User: The target is a phage ABA sandwich domain-containing protein from Paenibacillaceae: MYLGEKDAKKLISLGFKRTYYVDEIAPFDIYKLNDDEWCVGGRIIPDEILLSPEEVYKNGLWLPNIYDLMLWLERNEFKYILSHNYEGLLYRIEVFDEDKNILVKAKGGTVENVLFKAISKLLEMKI

The starting nanobody is: QVQLVESGGGLVQPRGSLRLSCAASGFVDAIARTSWYRQAPGKEREMVSTIKKVYGRTNYSDSVKGRFTISRDNAKNTVYLHMNSLKPEDTAVYYCNARVGDRSPWGQGTQVTVSS

A model of the two together, with the target as the first chain:
């Protein structure tokens, strides 16, 4: 339930950054490094390679999960409504400004996909 | 942690201009918005202007609209308050405030005095 490498790279290129305290324990953060995924605080060691958390944080590509994407919206003070269509498999998000006007909206087949699309649109606005 | 340092205050004549700076350091990526407040002697601290980081929107109190402009230099992590057409009633200590998650750190303040 985290973004794939392509989508994570796109967000980072648009200026997406972690906006909460990074030295909190984050045992389920996923990073892509050397064609492998690494779980900081837990471990995924497919080839018995031991890397320090510092090496993973410094050199890896962070793969944000649903919570990270929602927290980014919240910490940047965006109001939003995330909904699921009972007559379909679509998720929808609407993001609002402080005057309750819709800034962006998106739909998609997964929660992380609609969050990715909404955040991408917000970062591309460059207001 | 986020630390804020104001500068640029001083003594200025009426109808004069002044630019205040609020330099941020530390975990600046966590700043959602930056605001200027002011407090005159014997008065409550009041909002002057605010600017959001991602959605660059600015707001001003009615008392300063059209005279003050808030701006942001992302490369320097600095927010400016450009004050024009200054009046004696603008005399106050000006404080920078940032919203960082559930915390709102303050700077030390900088004195602005508009002579009569």
């Amino acid at each position: 339930m985290y973004l794939g490498e392509k989508d994570a790279k796109k967000l980072i290129s648009l200026g997406f950054k972690r906006t909460y305290y990074v030295d909190e324990i984050a045992p389920f953060d996923i990073y892509k490094l050397n064609d492998d995924e690494w779980c900081v605080g837990g471990r995924i060691i497919p080839d018995e390679i031991l890397l320090s958390p510092e090496e993973v944080y410094k050199n890896g590509l962070w793969l944000p999960n649903i919570y990270d994407l929602m927290l980014w919206l919240e910490r940047n003070e965006f109001k939003y409504i995330l909904s699921h269509n009972y007559e379909g498999l679509l998720y929808r998000i609407e993001v609002f400004d402080e005057d309750k006007n819709i800034l962006v909206k998106a739909k998609g087949g997964t929660v992380e996909n609609v969050l990715f699309k909404a955040i991408s649109k917000l970062l591309e606005m460059k207001i | 942690q986020v630390q804020l340092v104001e500068s640029g205050g001083g003594l200025v004549q009426p109808r004069g201009s002044l630019r205040l700076s609020c330099a941020a350091s530390g975990f600046v990526d966590a700043i959602a918005r930056t605001s200027w407040y002011r407090q005159a002697p014997g008065k409550e601290r009041e909002m002057v202007s605010t600017i959001k980081k991602v959605y660059g929107r600015t707001n001003y109190s009615d008392s300063v609209k059209g005279r003050f402009t808030i701006s942001r230099d992302n490369a320097k992590n600095t927010v400016y308050l450009h004050m024009n057409s200054l009046k004696p009633e603008d005399t106050a200590v000006y404080y920078c405030n940032a919203r960082v998650g559930d915390r709102s750190p303050w700077g030390q303040g900088t004195q602005v005095t508009v002579s009569s």

Where do they meet?

Model: Numbering each chain sequentially, binder CDR1 lies along the target's K17 to Y21 stretch and reaches N76 and E77. CDR2 covers a hydrophobic target patch around W72, F78 and L103, and meets the acidic loop D97, E98 and D99. All structures and outcomes are computed, not measured, with each effect judged by comparing predicted interfaces.

User: Call the best design so far the incumbent. Does binding go up, down or stay flat with D to W at binder position 29, G to W at 56 and R to E at 57?

Model: Down, in the prediction. No reliable pose emerges. Binder D29 loses its charge partnership with target K17, and E57 would face the acidic loop that R57 pairs with. Repulsion is plausible, but no change is isolated.

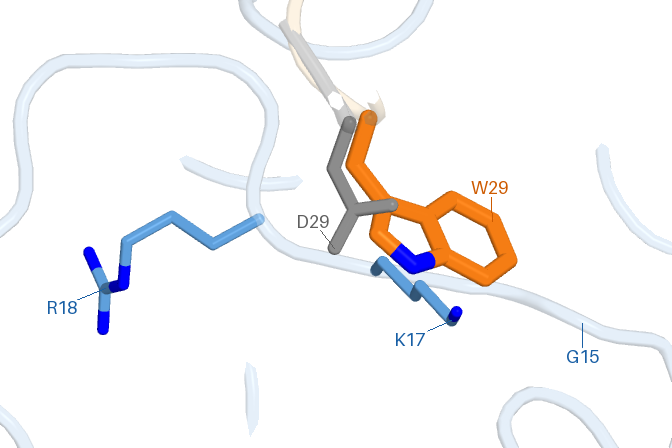
D to W at 29 is laid onto the earlier pose, with the old side chain gray, the new orange, and target G15, K17 and R18 blue. Each close-up shows one of several predicted models, with close polar atoms joined by dashes; the discussion ignores those that don't recur across predictions.

User: Where does G to I at position 56 stand against the incumbent?

Model: Ahead, as modelled, so it is kept. Glycine only grazes target I127, whereas isoleucine rests against it, probably adding hydrophobic contact.

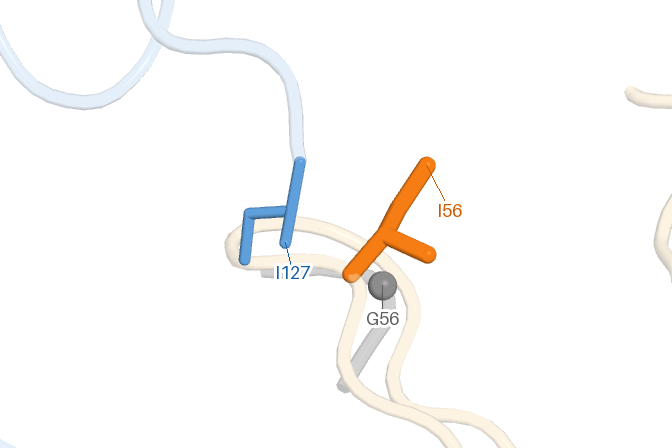
G to I at 56 is shown with target I127.

User: Would a design with R to Y at position 33 and G to K at 101 beat the incumbent?

Model: Probably not; it is predicted to fall far short. Its placement is uncertain. Tyrosine cannot keep binder R33's salt bridge to target E77, and lysine may bring positive charge near target R75. Either could hurt.

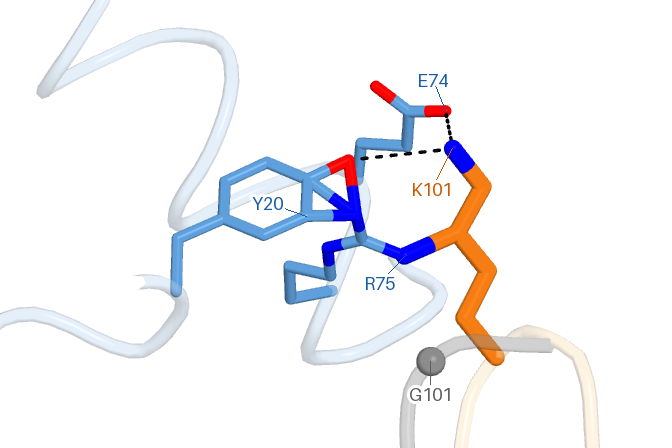
G to K at 101 is shown with target Y20, E74 and R75.

User: Up, down or flat for I to G at position 56 with R to K at 57?

Model: Predicted binding goes up, and both carry forward. Packing against target I127 is lost, but K57 pairs with target D97, E98 and D99, where the incumbent's arginine misses E98. Only lysine separates this design from the start, so it earns the gain over that sequence. The starting arginine also reaches E98, however, so contacts do not fully explain it.

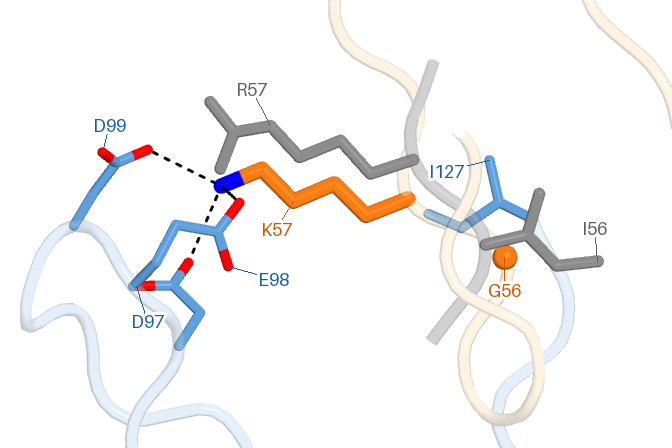
R to K at 57 and I to G at 56 appear with target D97, E98, D99 and I127.

User: Where do A to S at position 32, K to Y at 52 and G to L at 56 leave the design?

Model: Far behind, by prediction, with no dependable pose. In the incumbent, A32 sits against target N76 and E77, and K52 pairs with target E98. Lost charge pairing or crowding could be responsible.

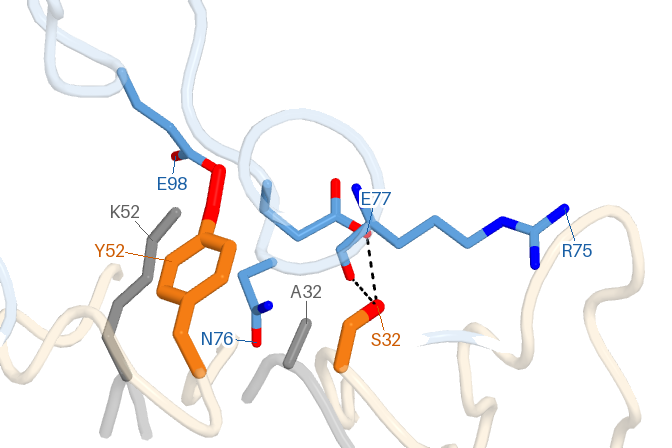
A to S at 32 and K to Y at 52 appear with target R75, N76, E77 and E98.

User: Would D to S at position 29, K to R at 53 and Y to I at 55 beat the incumbent?

Model: Most likely, yes; the prediction makes this the new incumbent. S29 stays against target K17, trading the salt bridge for a hydrogen bond to the target's R18 backbone. R53 hydrogen-bonds to target N76, where lysine has no steady partner. I55 keeps target F78 and L103 while exchanging M125 for I127. Binder R33 also gains packing against target E77. The credit belongs to the set.

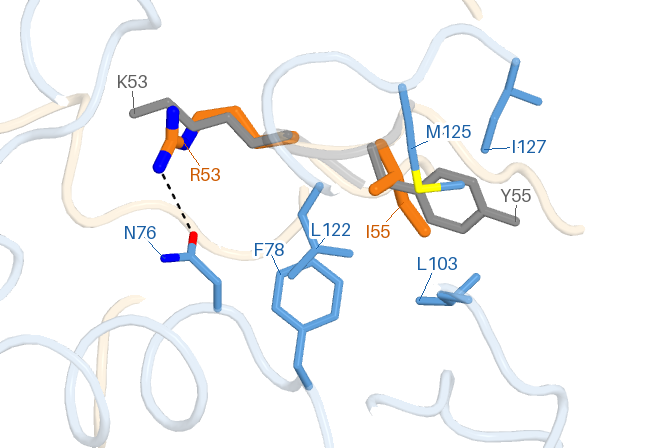
Y to I at 55 and K to R at 53 appear with target N76, F78, L103, M125 and I127.

User: Up, down or flat for V to L at position 54?

Model: Down, as computed. Both side chains touch target W72, N76 and F78, and binder R72 even gains a hydrogen bond to the target's I127 backbone. Contacts do not explain the loss; perhaps the smaller valine fits better.

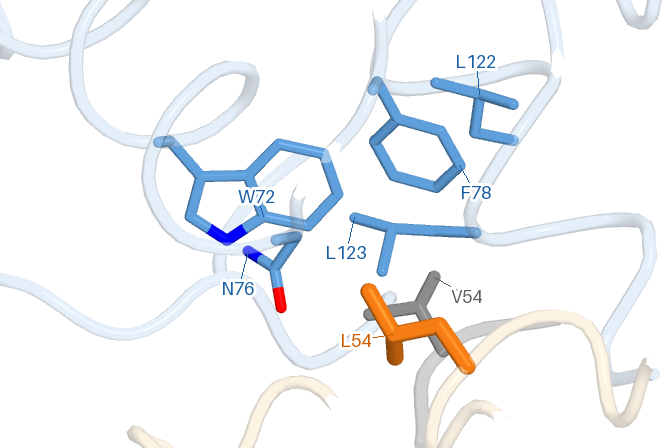
V to L at 54 is shown with target W72, N76 and F78.

User: Where does a design stand with S to D at position 29, A to Q at 30 and A to Y at 32?

Model: Far behind in predicted binding, and it cannot be placed reliably. The incumbent's A30 lies against target T19, and its A32 against target N76 and E77. Larger side chains may not fit there, though the change at 29 could contribute.

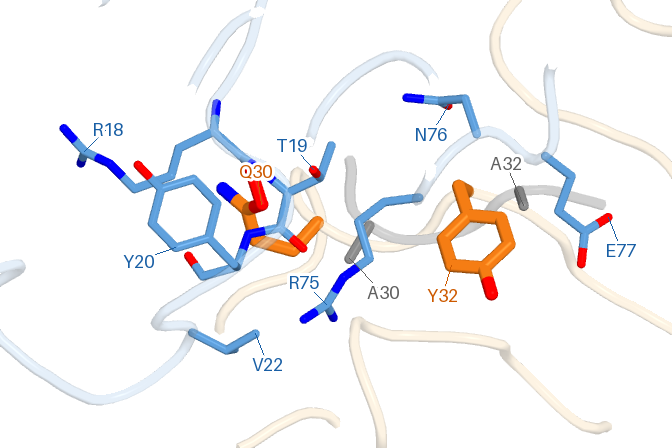
A to Y at 32 and A to Q at 30 appear with target T19, N76 and E77.

User: Would S to Y at position 29 with R to L at 53 beat the incumbent?

Model: Probably not; it is expected to fall short. Tyrosine still touches target K17, but the hydrogen bonds to the target's R18 backbone and N76 disappear. Those losses may outweigh binder I55's added contact with target M125.

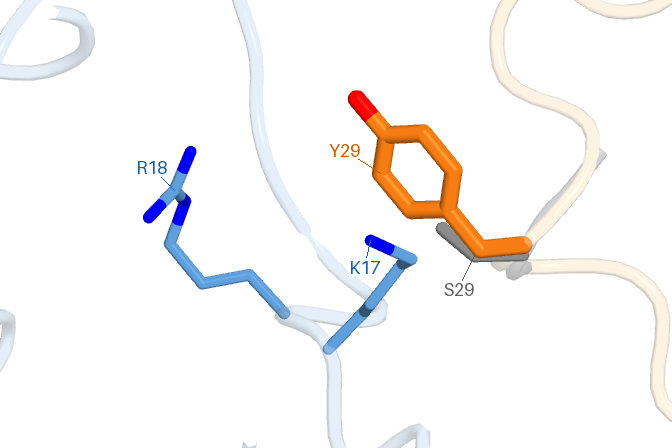
S to Y at 29 is shown with target K17 and R18.

User: Up, down or flat for F to L at position 27 with R to T at 33?

Model: Down, as modelled. Position 27 shifts from target T19 to V22. Threonine offers target E77 a hydrogen bond in place of arginine's salt bridge and packing. Binder R99 picks up a salt bridge to that glutamate, apparently without making up the difference.

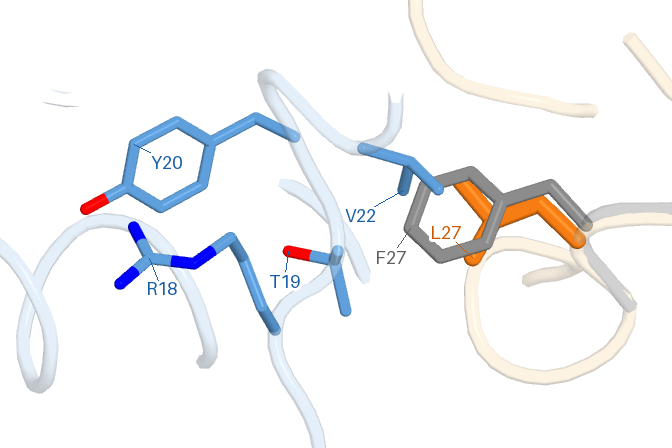
F to L at 27 is shown with target T19 and V22.

User: Where does F to W at position 27 stand?

Model: About level in the prediction, so phenylalanine stays. Tryptophan leaves target T19 to lie against R18 and V22, and hydrogen-bonds to the R18 backbone. It looks like an even trade.

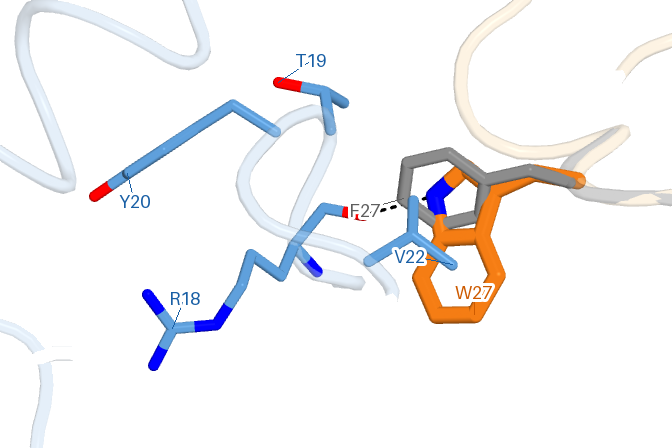
F to W at 27 is shown with target R18, T19 and V22.

User: Would F to I at position 27, S to D at 29 and R to T at 53 beat the incumbent?

Model: Probably not; predicted binding is weaker. I27 gives up target T19 and merely brushes Y21. D29 regains the salt bridge to target K17 but lacks serine's bond to the target backbone, and T53 loses target N76. Their separate costs are unknown.

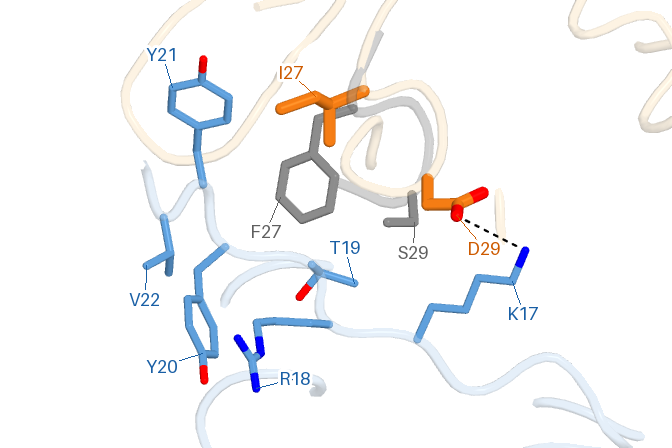
F to I at 27 and S to D at 29 appear with target K17, R18, T19 and Y21.

User: Up, down or flat for R to P at position 33 with I to M at 55?

Model: Sharply down, by prediction, with no trustworthy pose. Proline removes the charge facing target E77 and may distort CDR1. Flexible methionine may also fit target F78, L103 and I127 less well than isoleucine.

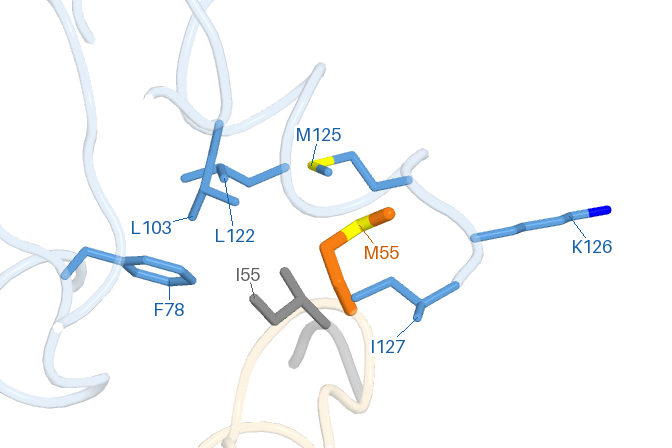
I to M at 55 is laid onto the earlier pose beside target F78, L103, M125 and I127.

User: Where does K to H at position 52 stand?

Model: Ahead, as computed, and it becomes the incumbent. Lysine's salt bridges to target E77 and E98 give way to a hydrogen bond to the target's N76 backbone and packing against F78. The acids still find partners: binder R33 and N59 engage target E98, and binder R99 pairs with target E77. The compact ring seems to suit this partly polar, partly aromatic spot.

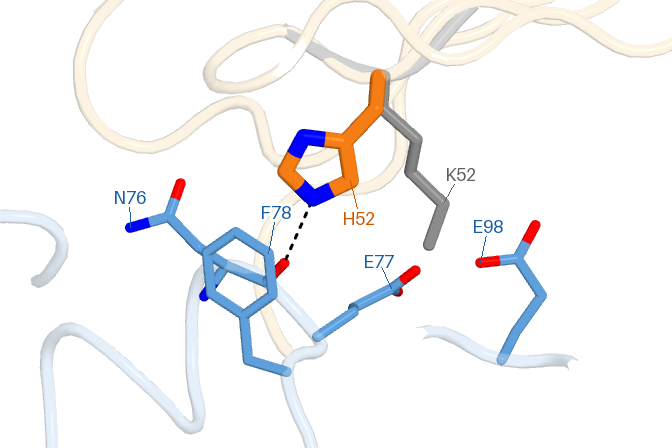
K to H at 52 is shown with target N76, E77, F78 and E98.

User: Would G to F at position 56 with R to M at 99 beat the incumbent?

Model: Probably not; it is modelled as weaker. Phenylalanine, like glycine, only skims target I127, while methionine forfeits the salt bridge to target E77. The lost charge is a plausible cause, though not isolated.

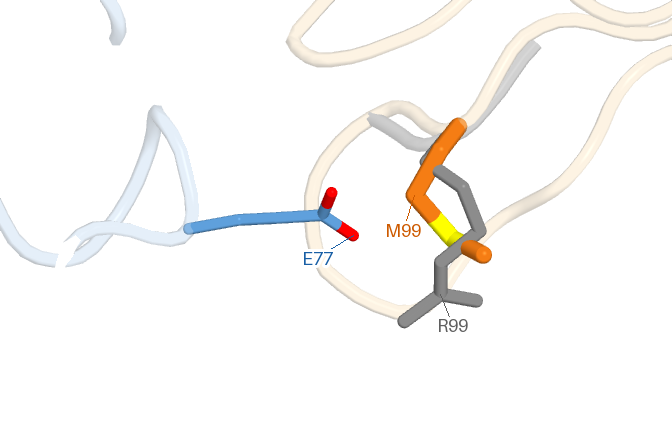
R to M at 99 is shown with target E77.

User: Up, down or flat for V to S at position 54, R to N at 99 and G to I at 101?

Model: Far down, in the prediction, with the pose unresolved. Serine is a polar substitute for valine against target W72 and F78, asparagine cannot salt-bridge to target E77, and isoleucine adds bulk near target R75. Any could contribute.

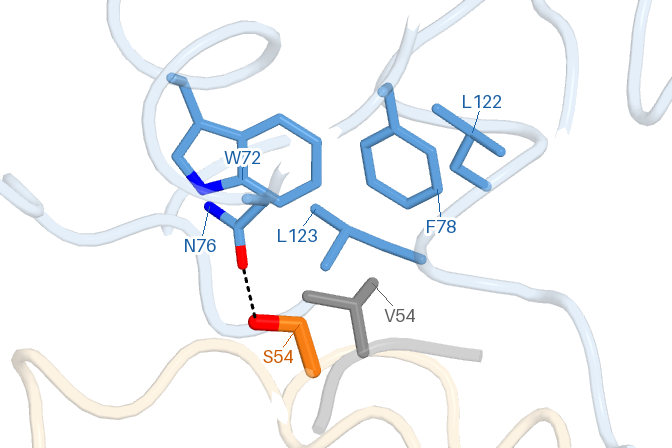
V to S at 54 is shown with target W72, N76 and F78.

User: Which design is best overall?

Model: The one carrying D to S at 29, K to H at 52, K to R at 53, Y to I at 55 and R to K at 57. Its predicted binding is far better than the start's, with moderate confidence in the interface.

Its sequence is: QVQLVESGGGLVQPRGSLRLSCAASGFVSAIARTSWYRQAPGKEREMVSTIHRVIGKTNYSDSVKGRFTISRDNAKNTVYLHMNSLKPEDTAVYYCNARVGDRSPWGQGTQVTVSS

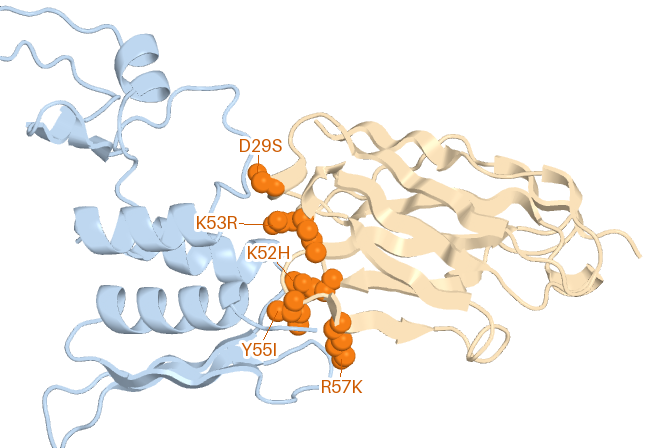
The whole final complex shows the target pale blue, the binder pale orange and the side chains that differ from the start as orange spheres.

User: What does this target want from a binder?

Model: The predictions favor compact hydrophobic side chains, binder V54 and I55, on the patch around target F78, with H52 and R53 hydrogen-bonding to target N76. They favor positive charges at binder 33, 57 and 99, facing target E77 and the acidic loop. In CDR1, they favor an aromatic residue at 27, serine at 29 and alanines at 30 and 32.

They disfavor leucine at 54, and combinations that remove those positive charges or enlarge the alanines. Most of these preferences come from grouped changes, so the evidence is firmest for H52, V54 and K57.